The target is a bacterial anti-sigma factor antagonist.

Target sequence: MLNGDSIMEEKQINFTEKDINEVTVMCIKDERLDSRISHLYKQEFVKMKDAGIHDVVVDLSDVDFIDSSGLGSLLLGRRLFTADEGDLRIVGAHEKVSKMFEIAKLDRVFEFFDDLDSAVESFNEADV

Starting minibinder sequence: SIEDLSPKNRRRVEGHERFIEEIRRRKGGDAERIVRRTREKAAAYALRIGNMDLARYIRTLLA

The two are predicted to dock like this:
Amino acid sequence: MLNGDSIMEEKQINFTEKDINEVTVMCIKDERLDSRISHLYKQEFVKMKDAGIHDVVVDLSDVDFIDSSGLGSLLLGRRLFTADEGDLRIVGAHEKVSKMFEIAKLDRVFEFFDDLDSAVESFNEADV
Amino acid sequence: SIEDLSPKNRRRVEGHERFIEEIRRRKGGDAERIVRRTREKAAAYALRIGNMDLARYIRTLLA
């Protein structure tokens, strides 16, 4: 089972998760979100969906590199959550990572936030 | 007991139940064994992320 508490085994991904104001925040701790590990993040997003989780913030503050496979994993997660009228929103994407979203033409697909509180509170605006 | 859940947790339960309904539609005679394991995993996930109200509610569905 992959999660932030069990990063010591044959770990292929490193992240933390917790609910903040009933929004699930996943902090990705892997420096590179790429083809080596993107399938494991897809599996994690499926686990979240199966548990009914659909309001998700992914914190990319520690991520220095993302490729098309990594972008694909985030896109899968967003599709899963929007099917339940939720979303996957992004916080902490640094300039190099944000540019990869732009190159892939995904900068208008995801909602981006500068800080975690703003991202979490954005899910309350859906009530309007 | 569903009344005790926040609106957001209620939506989470609704999403989980849509997945459960899909299992029942696809699996036929094996469905209830798979549903039970799916609920156990979902409750464990809710506990792991610190959502005690959601975890407790899902466990009531295992009875």

Every structure and effect described here is a prediction, and none rests on a binding measurement.

## Candidate 1: R18P

R18P changes the binder's first helix, and the candidate ranks worse than the starting design. R18 forms a salt bridge with the target's D84, whereas the proline version cannot be placed on the target reliably. Proline removes the positive charge and also tends to disrupt helices, so either effect could be responsible. The starting design remains the running best.

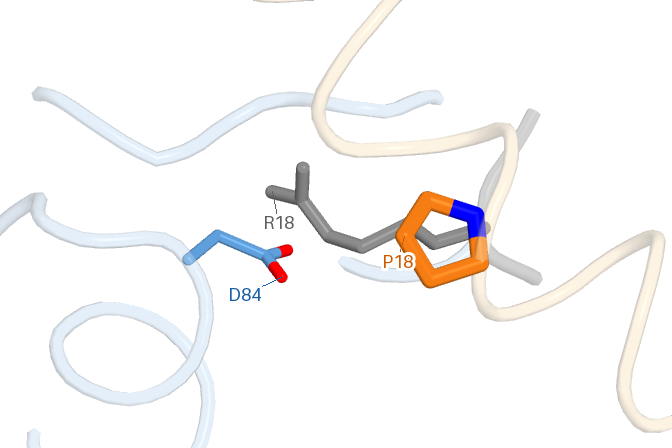
R18P is shown near the target's D84, with the old side chain in gray, the new one in orange and target residues in blue. These views use one predicted model apiece and draw its polar contacts as dashes; the discussion ignores those that don't recur across predictions.

## Candidate 2: G15I and A55Y

With G15I in the first helix and A55Y in the third, predicted affinity increases greatly. The binder's G15 only grazes the target's G52 and D84, while isoleucine rests against both and reaches H54 too. Binder position 55 has no lasting target contact before or after. Filling the space left by glycine is the likelier explanation, although the changes are not tested separately. Both enter the running best.

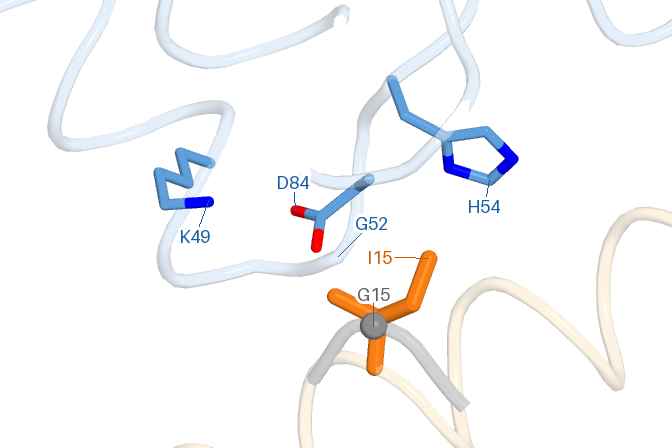
G15I is shown with the target's K49, G52, H54 and D84.

## Candidate 3: K41A

K41A, in the second helix, ranks better than the running best. Neither lysine nor alanine engages the target consistently, so contacts do not explain the gain. Alanine favors helix formation and might steady the binder's fold. The change is carried forward.

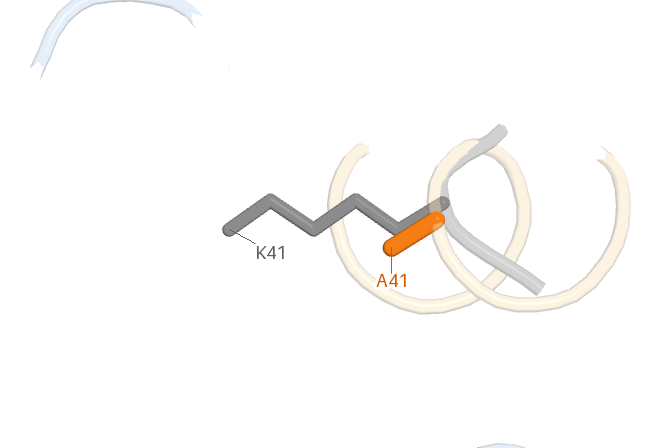
K41A is shown, with no target residue close enough to draw.

## Candidate 4: R12A and I15V

This candidate combines R12A and I15V in the first helix and is expected to be a much weaker binder. The binder's R12 forms a salt bridge with the target's D19, hydrogen bonds to T24 and the backbone of E22, and lies against G52 and I53. Alanine keeps only the G52 contact. Valine at binder position 15 still meets the target's G52 and D84 but loses H54.

Hydrogen bonds from the binder's K8 to the target's N124 and from the binder's N51 to the target's D19 also disappear. Losing the arginine's polar network probably matters most, but the pair cannot establish that. Neither change is kept.

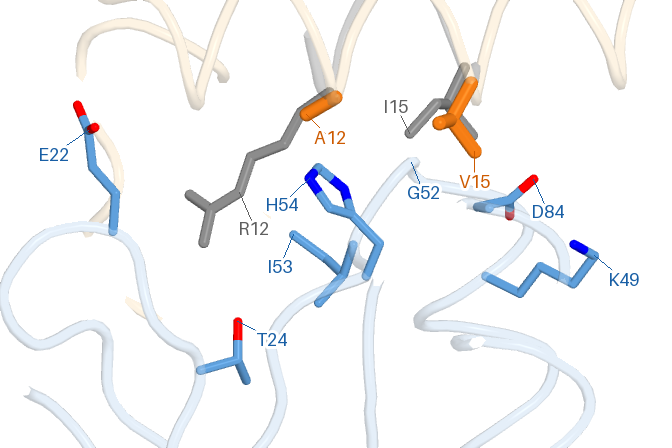
R12A and I15V are shown with the target's E22, T24, K49, G52, I53, H54 and D84.

## Candidate 5: R12H and I15R

R12H and I15R alter the same two positions, and the candidate ranks far worse. No dependable bound arrangement emerges. Histidine is shorter than arginine and usually neutral, so it probably cannot sustain the links to the target's D19, E22 and T24. Arginine at binder position 15 may also fit poorly where isoleucine meets the target's G52 and H54. The running best stands.

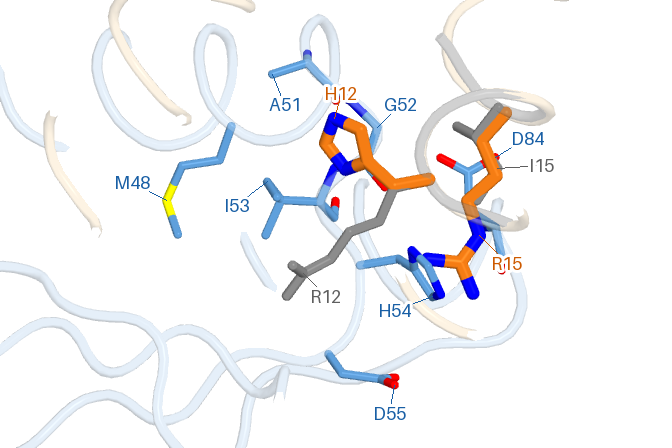
R12H and I15R are laid onto the earlier design's pose, beside the target's M48, A51, G52, I53, H54, D55 and D84.

## Candidate 6: Y45K

Y45K changes the second helix, and predicted affinity increases. The binder's tyrosine hydrogen bonds to the target's E17 and lies against E17, M48, A51 and I53. Lysine gives up M48, keeps the other neighbors and forms salt bridges with E17 and E44. The binder's R48 also settles against the target's F15 and E17 and is no longer close to the like charge of K47.

Lysine seems to suit this mixed surface because its carbon chain can cover nonpolar residues while its tip reaches acidic ones. Y45K joins the running best.

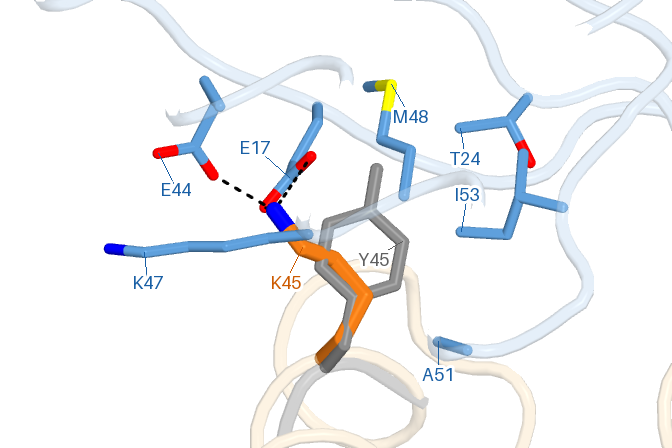
Y45K is shown with the target's E17, T24, E44, K47, M48, A51 and I53.

## Candidate 7: I2L

With I2L, in the binder's opening loop, the candidate ranks about the same as the running best. These side chains are alike in size and hydrophobicity, and neither holds a contact with the target. The change is not adopted.

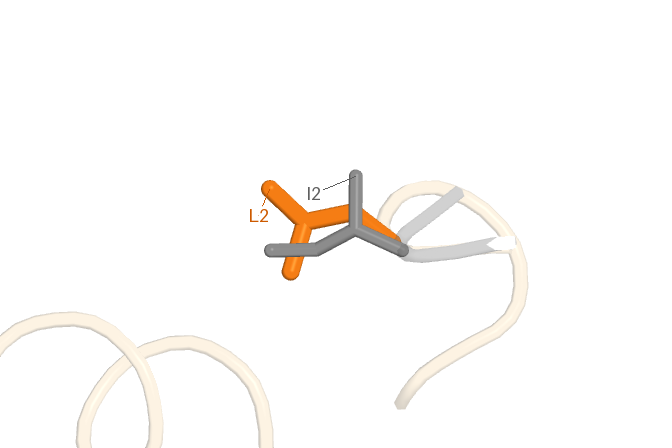
I2L is shown, with no target residue near enough to include.

## Candidate 8: N9D and I49S

N9D in the first helix and I49S in the second together give a large decrease in predicted affinity. The binder's N9 only brushes the target's E22, but its I49 lies along the target strand at E17, K18 and D19 and forms a backbone-to-backbone hydrogen bond with D19.

The candidate's position on the target is uncertain. Aspartate could repel the target's E22, and serine offers little nonpolar surface to the strand, but their effects cannot be separated here. Both are dropped.

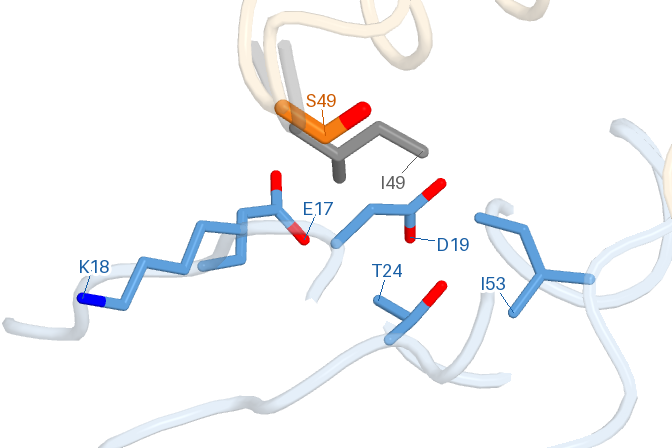
I49S is laid onto the earlier design's pose, beside the target's E17, K18, D19, T24 and I53.

## Candidate 9: I2L and A63Q

Pairing I2L with A63Q, at opposite ends of the binder, leaves predicted affinity essentially unchanged. Both positions lie in loops and have no persistent contact with the target in either form, which fits the neutral result. The running best stays as it is.

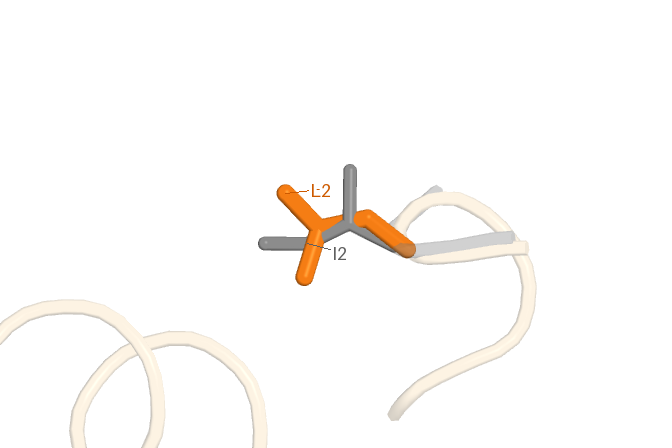
I2L is shown without target residues, since none lies close enough.

## Candidate 10: R18K and F19W

R18K and F19W are neighbors in the first helix, and this candidate is expected to be a weaker binder. Lysine retains the positive charge but loses arginine's salt bridge to the target's D84. Tryptophan rests against the target's D50, as phenylalanine does, and adds a hydrogen bond to it.

The lost bridge is a plausible cause, since arginine has a longer reach and a broader charged tip, though the bulkier tryptophan may carry its own cost. Neither change goes forward.

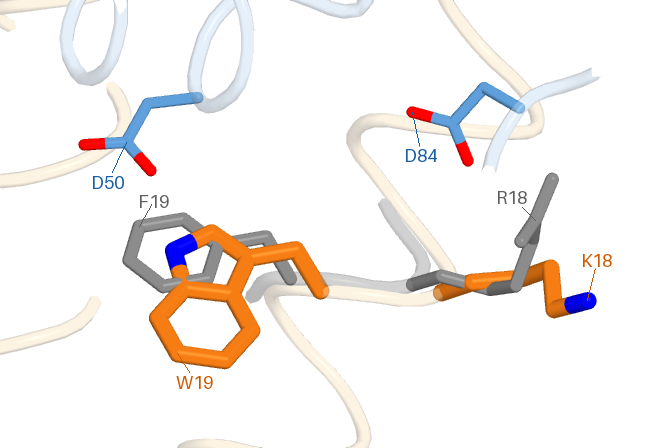
F19W and R18K are shown with the target's D50 and D84.

## Candidate 11: A63Q

A63Q alone ranks about level with the running best. The binder's terminal residue has no stable target contact as alanine or glutamine, so the added polar group appears to offer the interface nothing. Alanine stays.

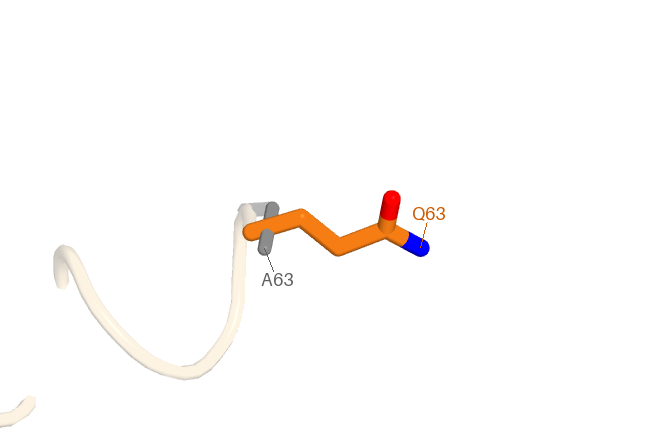
A63Q is shown, with no target residue within drawing range.

## Candidate 12: R12H

When R12H is made alone in the first helix, predicted affinity decreases sharply. Arginine ties together the target's D19, E22 and T24, while the histidine version finds no trustworthy placement. This change is therefore enough to cause a large loss without the I15R of candidate 5. Together with the alanine candidate, it suggests that the site needs arginine's length, charge and hydrogen bond donors. R12 is retained.

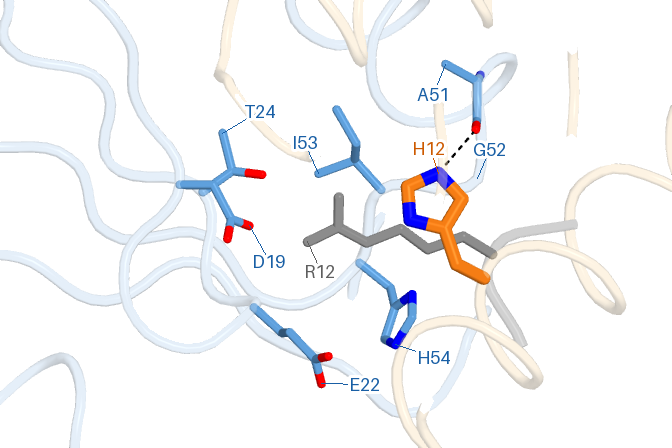
R12H is shown with the target's D19, E22, T24, A51, G52, I53 and H54.

## Candidate 13: D4E

D4E, in the opening loop, makes no real difference to the ranking. It preserves the negative charge, and neither side chain engages the target steadily. The binder's R48 stops resting against the target's F15 and E17, which suggests that those contacts contribute little. The change is set aside.

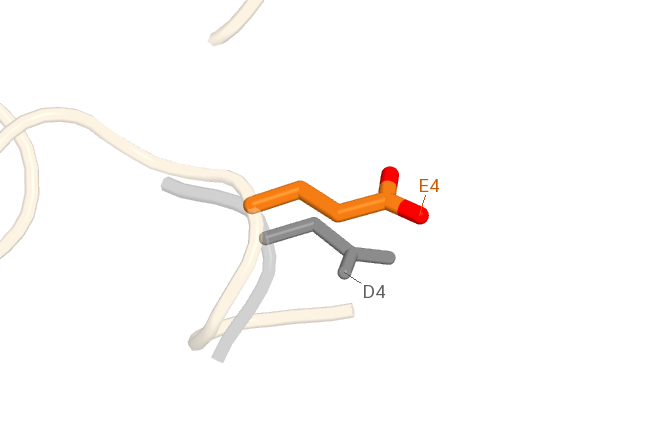
D4E is shown, with no target residue close enough to appear.

## Candidate 14: N9M and I15F

The candidate carrying N9M and I15F, both in the first helix, ranks far worse. Its binding arrangement cannot be predicted with confidence. The binder's N9 makes only a glancing contact with the target's E22, while its I15 fits against G52, H54 and D84. A rigid phenyl ring may be too large for that space, although methionine could also contribute. Both changes are discarded.

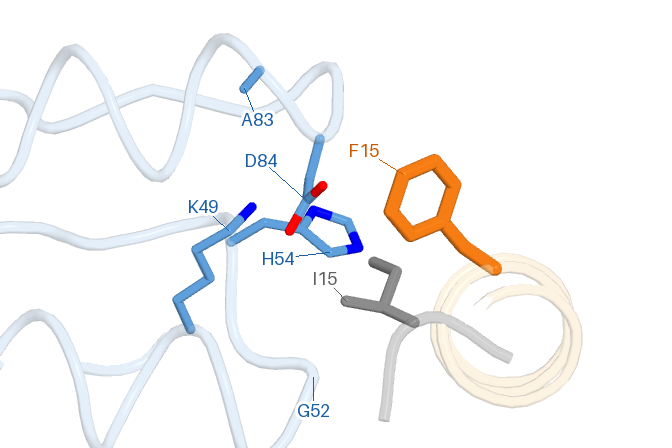
I15F is shown with the target's K49, G52, H54, A83 and D84.

## Candidate 15: I15V and K45A

I15V in the first helix and K45A in the second decrease predicted affinity. Valine again loses the target's H54. Alanine gives up the salt bridges to the target's E17 and E44 and hardly reaches A51 and I53. Both side chains now cover less of the target, and either could explain the decline, so the running best is unchanged.

This loss is milder than that of candidate 4, which shares I15V, supporting a major role for the binder's R12.

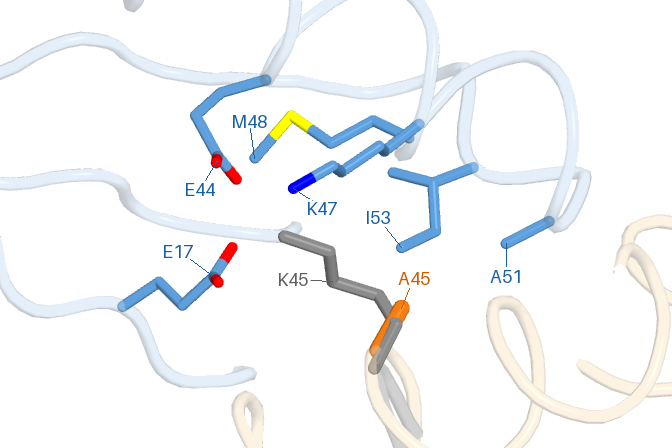
K45A is shown with the target's E17, E44, K47, M48, A51 and I53.

## Candidate 16: I49S

With I49S alone, in the second helix, the design is expected to be a much weaker binder. Serine still touches the target's E17, K18 and D19, keeps the backbone hydrogen bond to D19 and even adds another hydrogen bond to it. Elsewhere, the binder's R12 loses its bond to the backbone of the target's E22, and the binder's K45 loses close contact with E17 and A51.

The inference is that isoleucine's nonpolar bulk seats this part of the interface in a way an extra hydrogen bond cannot replace. I49 stays.

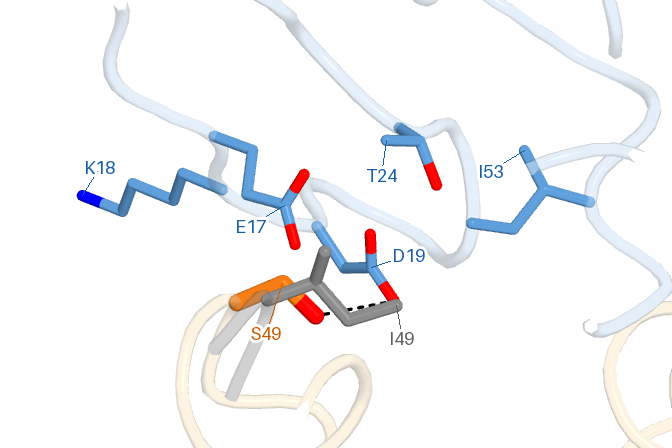
I49S is shown with the target's E17, K18, D19, T24 and I53.

## Candidate 17: T60S

T60S, in the third helix, leaves the ranking much as it was. Neither residue maintains a target contact. The binder's K45 gains contacts with the target's K47 and M48, but these bring no evident benefit, and the change is not kept.

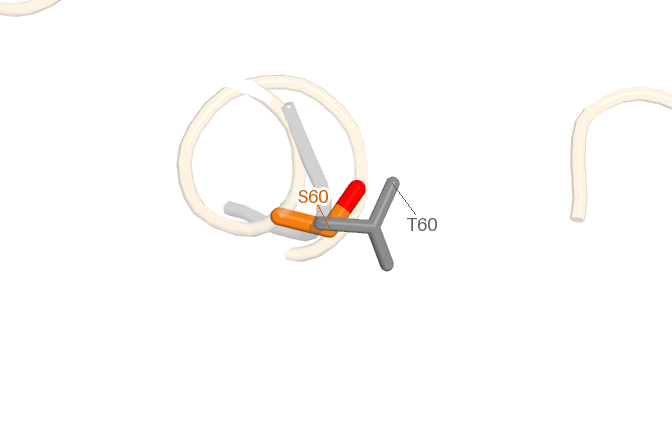
T60S is shown, with no target residue near enough to draw.

## Candidate 18: R11S and K45M

With R11S in the first helix and K45M in the second, predicted affinity holds roughly steady. The binder's R11 leans on the target's H54, which serine only skims. Methionine loses lysine's salt bridges but lies against the target's K47, M48, A51 and I53.

Nonpolar contact may thus substitute for charge pairing at binder position 45, although the two changes could be offsetting each other. The running best keeps R11 and K45.

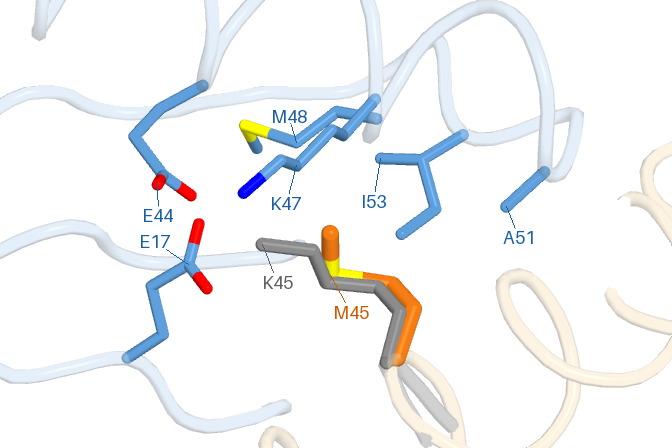
K45M is shown with the target's E17, E44, K47, M48, A51 and I53.

## Candidate 19: A42D

A42D, in the second helix, ranks far worse than the running best. The binder's A42 sits against the target's A51, and with aspartate no convincing complex is predicted. A larger, charged side chain probably cannot enter this close nonpolar contact without crowding it or giving up its surrounding water. Alanine is retained.

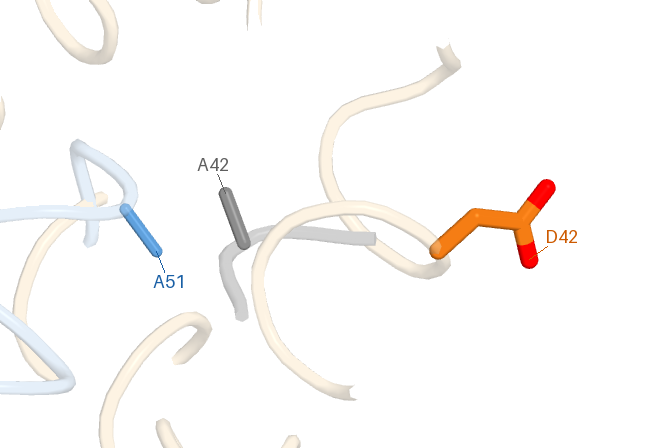
A42D is laid onto the earlier design's pose, beside the target's A51.

## The overall best design

Candidate 6 is the overall best, carrying G15I, K41A, Y45K and A55Y. It ranks far better than the starting design, and its interface is predicted with confidence.

Final sequence: SIEDLSPKNRRRVEIHERFIEEIRRRKGGDAERIVRRTREAAAAKALRIGNMDLYRYIRTLLA

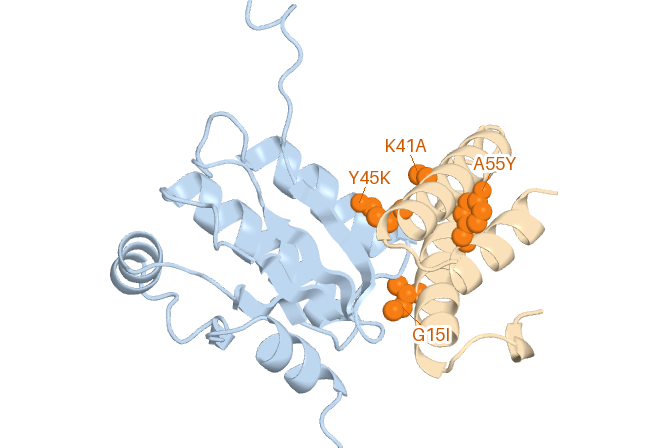
The whole final complex is shown with the target in pale blue, the binder in pale orange and side chains that differ from the start as orange spheres.

## What this target wants

The predictions favor a binder whose first two helices meet the target's strand at E17 to D19 and its stretch from D50 to H54. The clearest preferences are at binder positions 12, 42 and 49. They favor arginine at 12 to link the target's D19, E22 and T24, a small nonpolar residue at 42 against the target's A51, and the hydrophobic bulk of isoleucine at 49 along the strand.

At binder position 15, isoleucine is favored against the target's G52, H54 and D84, though it is only ever varied alongside another change. Position 18 does best with arginine facing the target's D84. Position 45 appears to suit a long, flexible side chain, with lysine preferred over tyrosine and methionine a possible alternative. Alanine is favored over lysine at 41 for reasons the contacts do not reveal, while the modest changes tried at binder positions 2, 4, 60 and 63 make little difference.

The predictions argue against shortening the binder's R12, putting proline at 18, placing an acidic group at 42 or trading the bulk of I49 for a small polar side chain. More tentatively, they discourage shrinking or enlarging the binder's I15 and cutting position 45 back to alanine.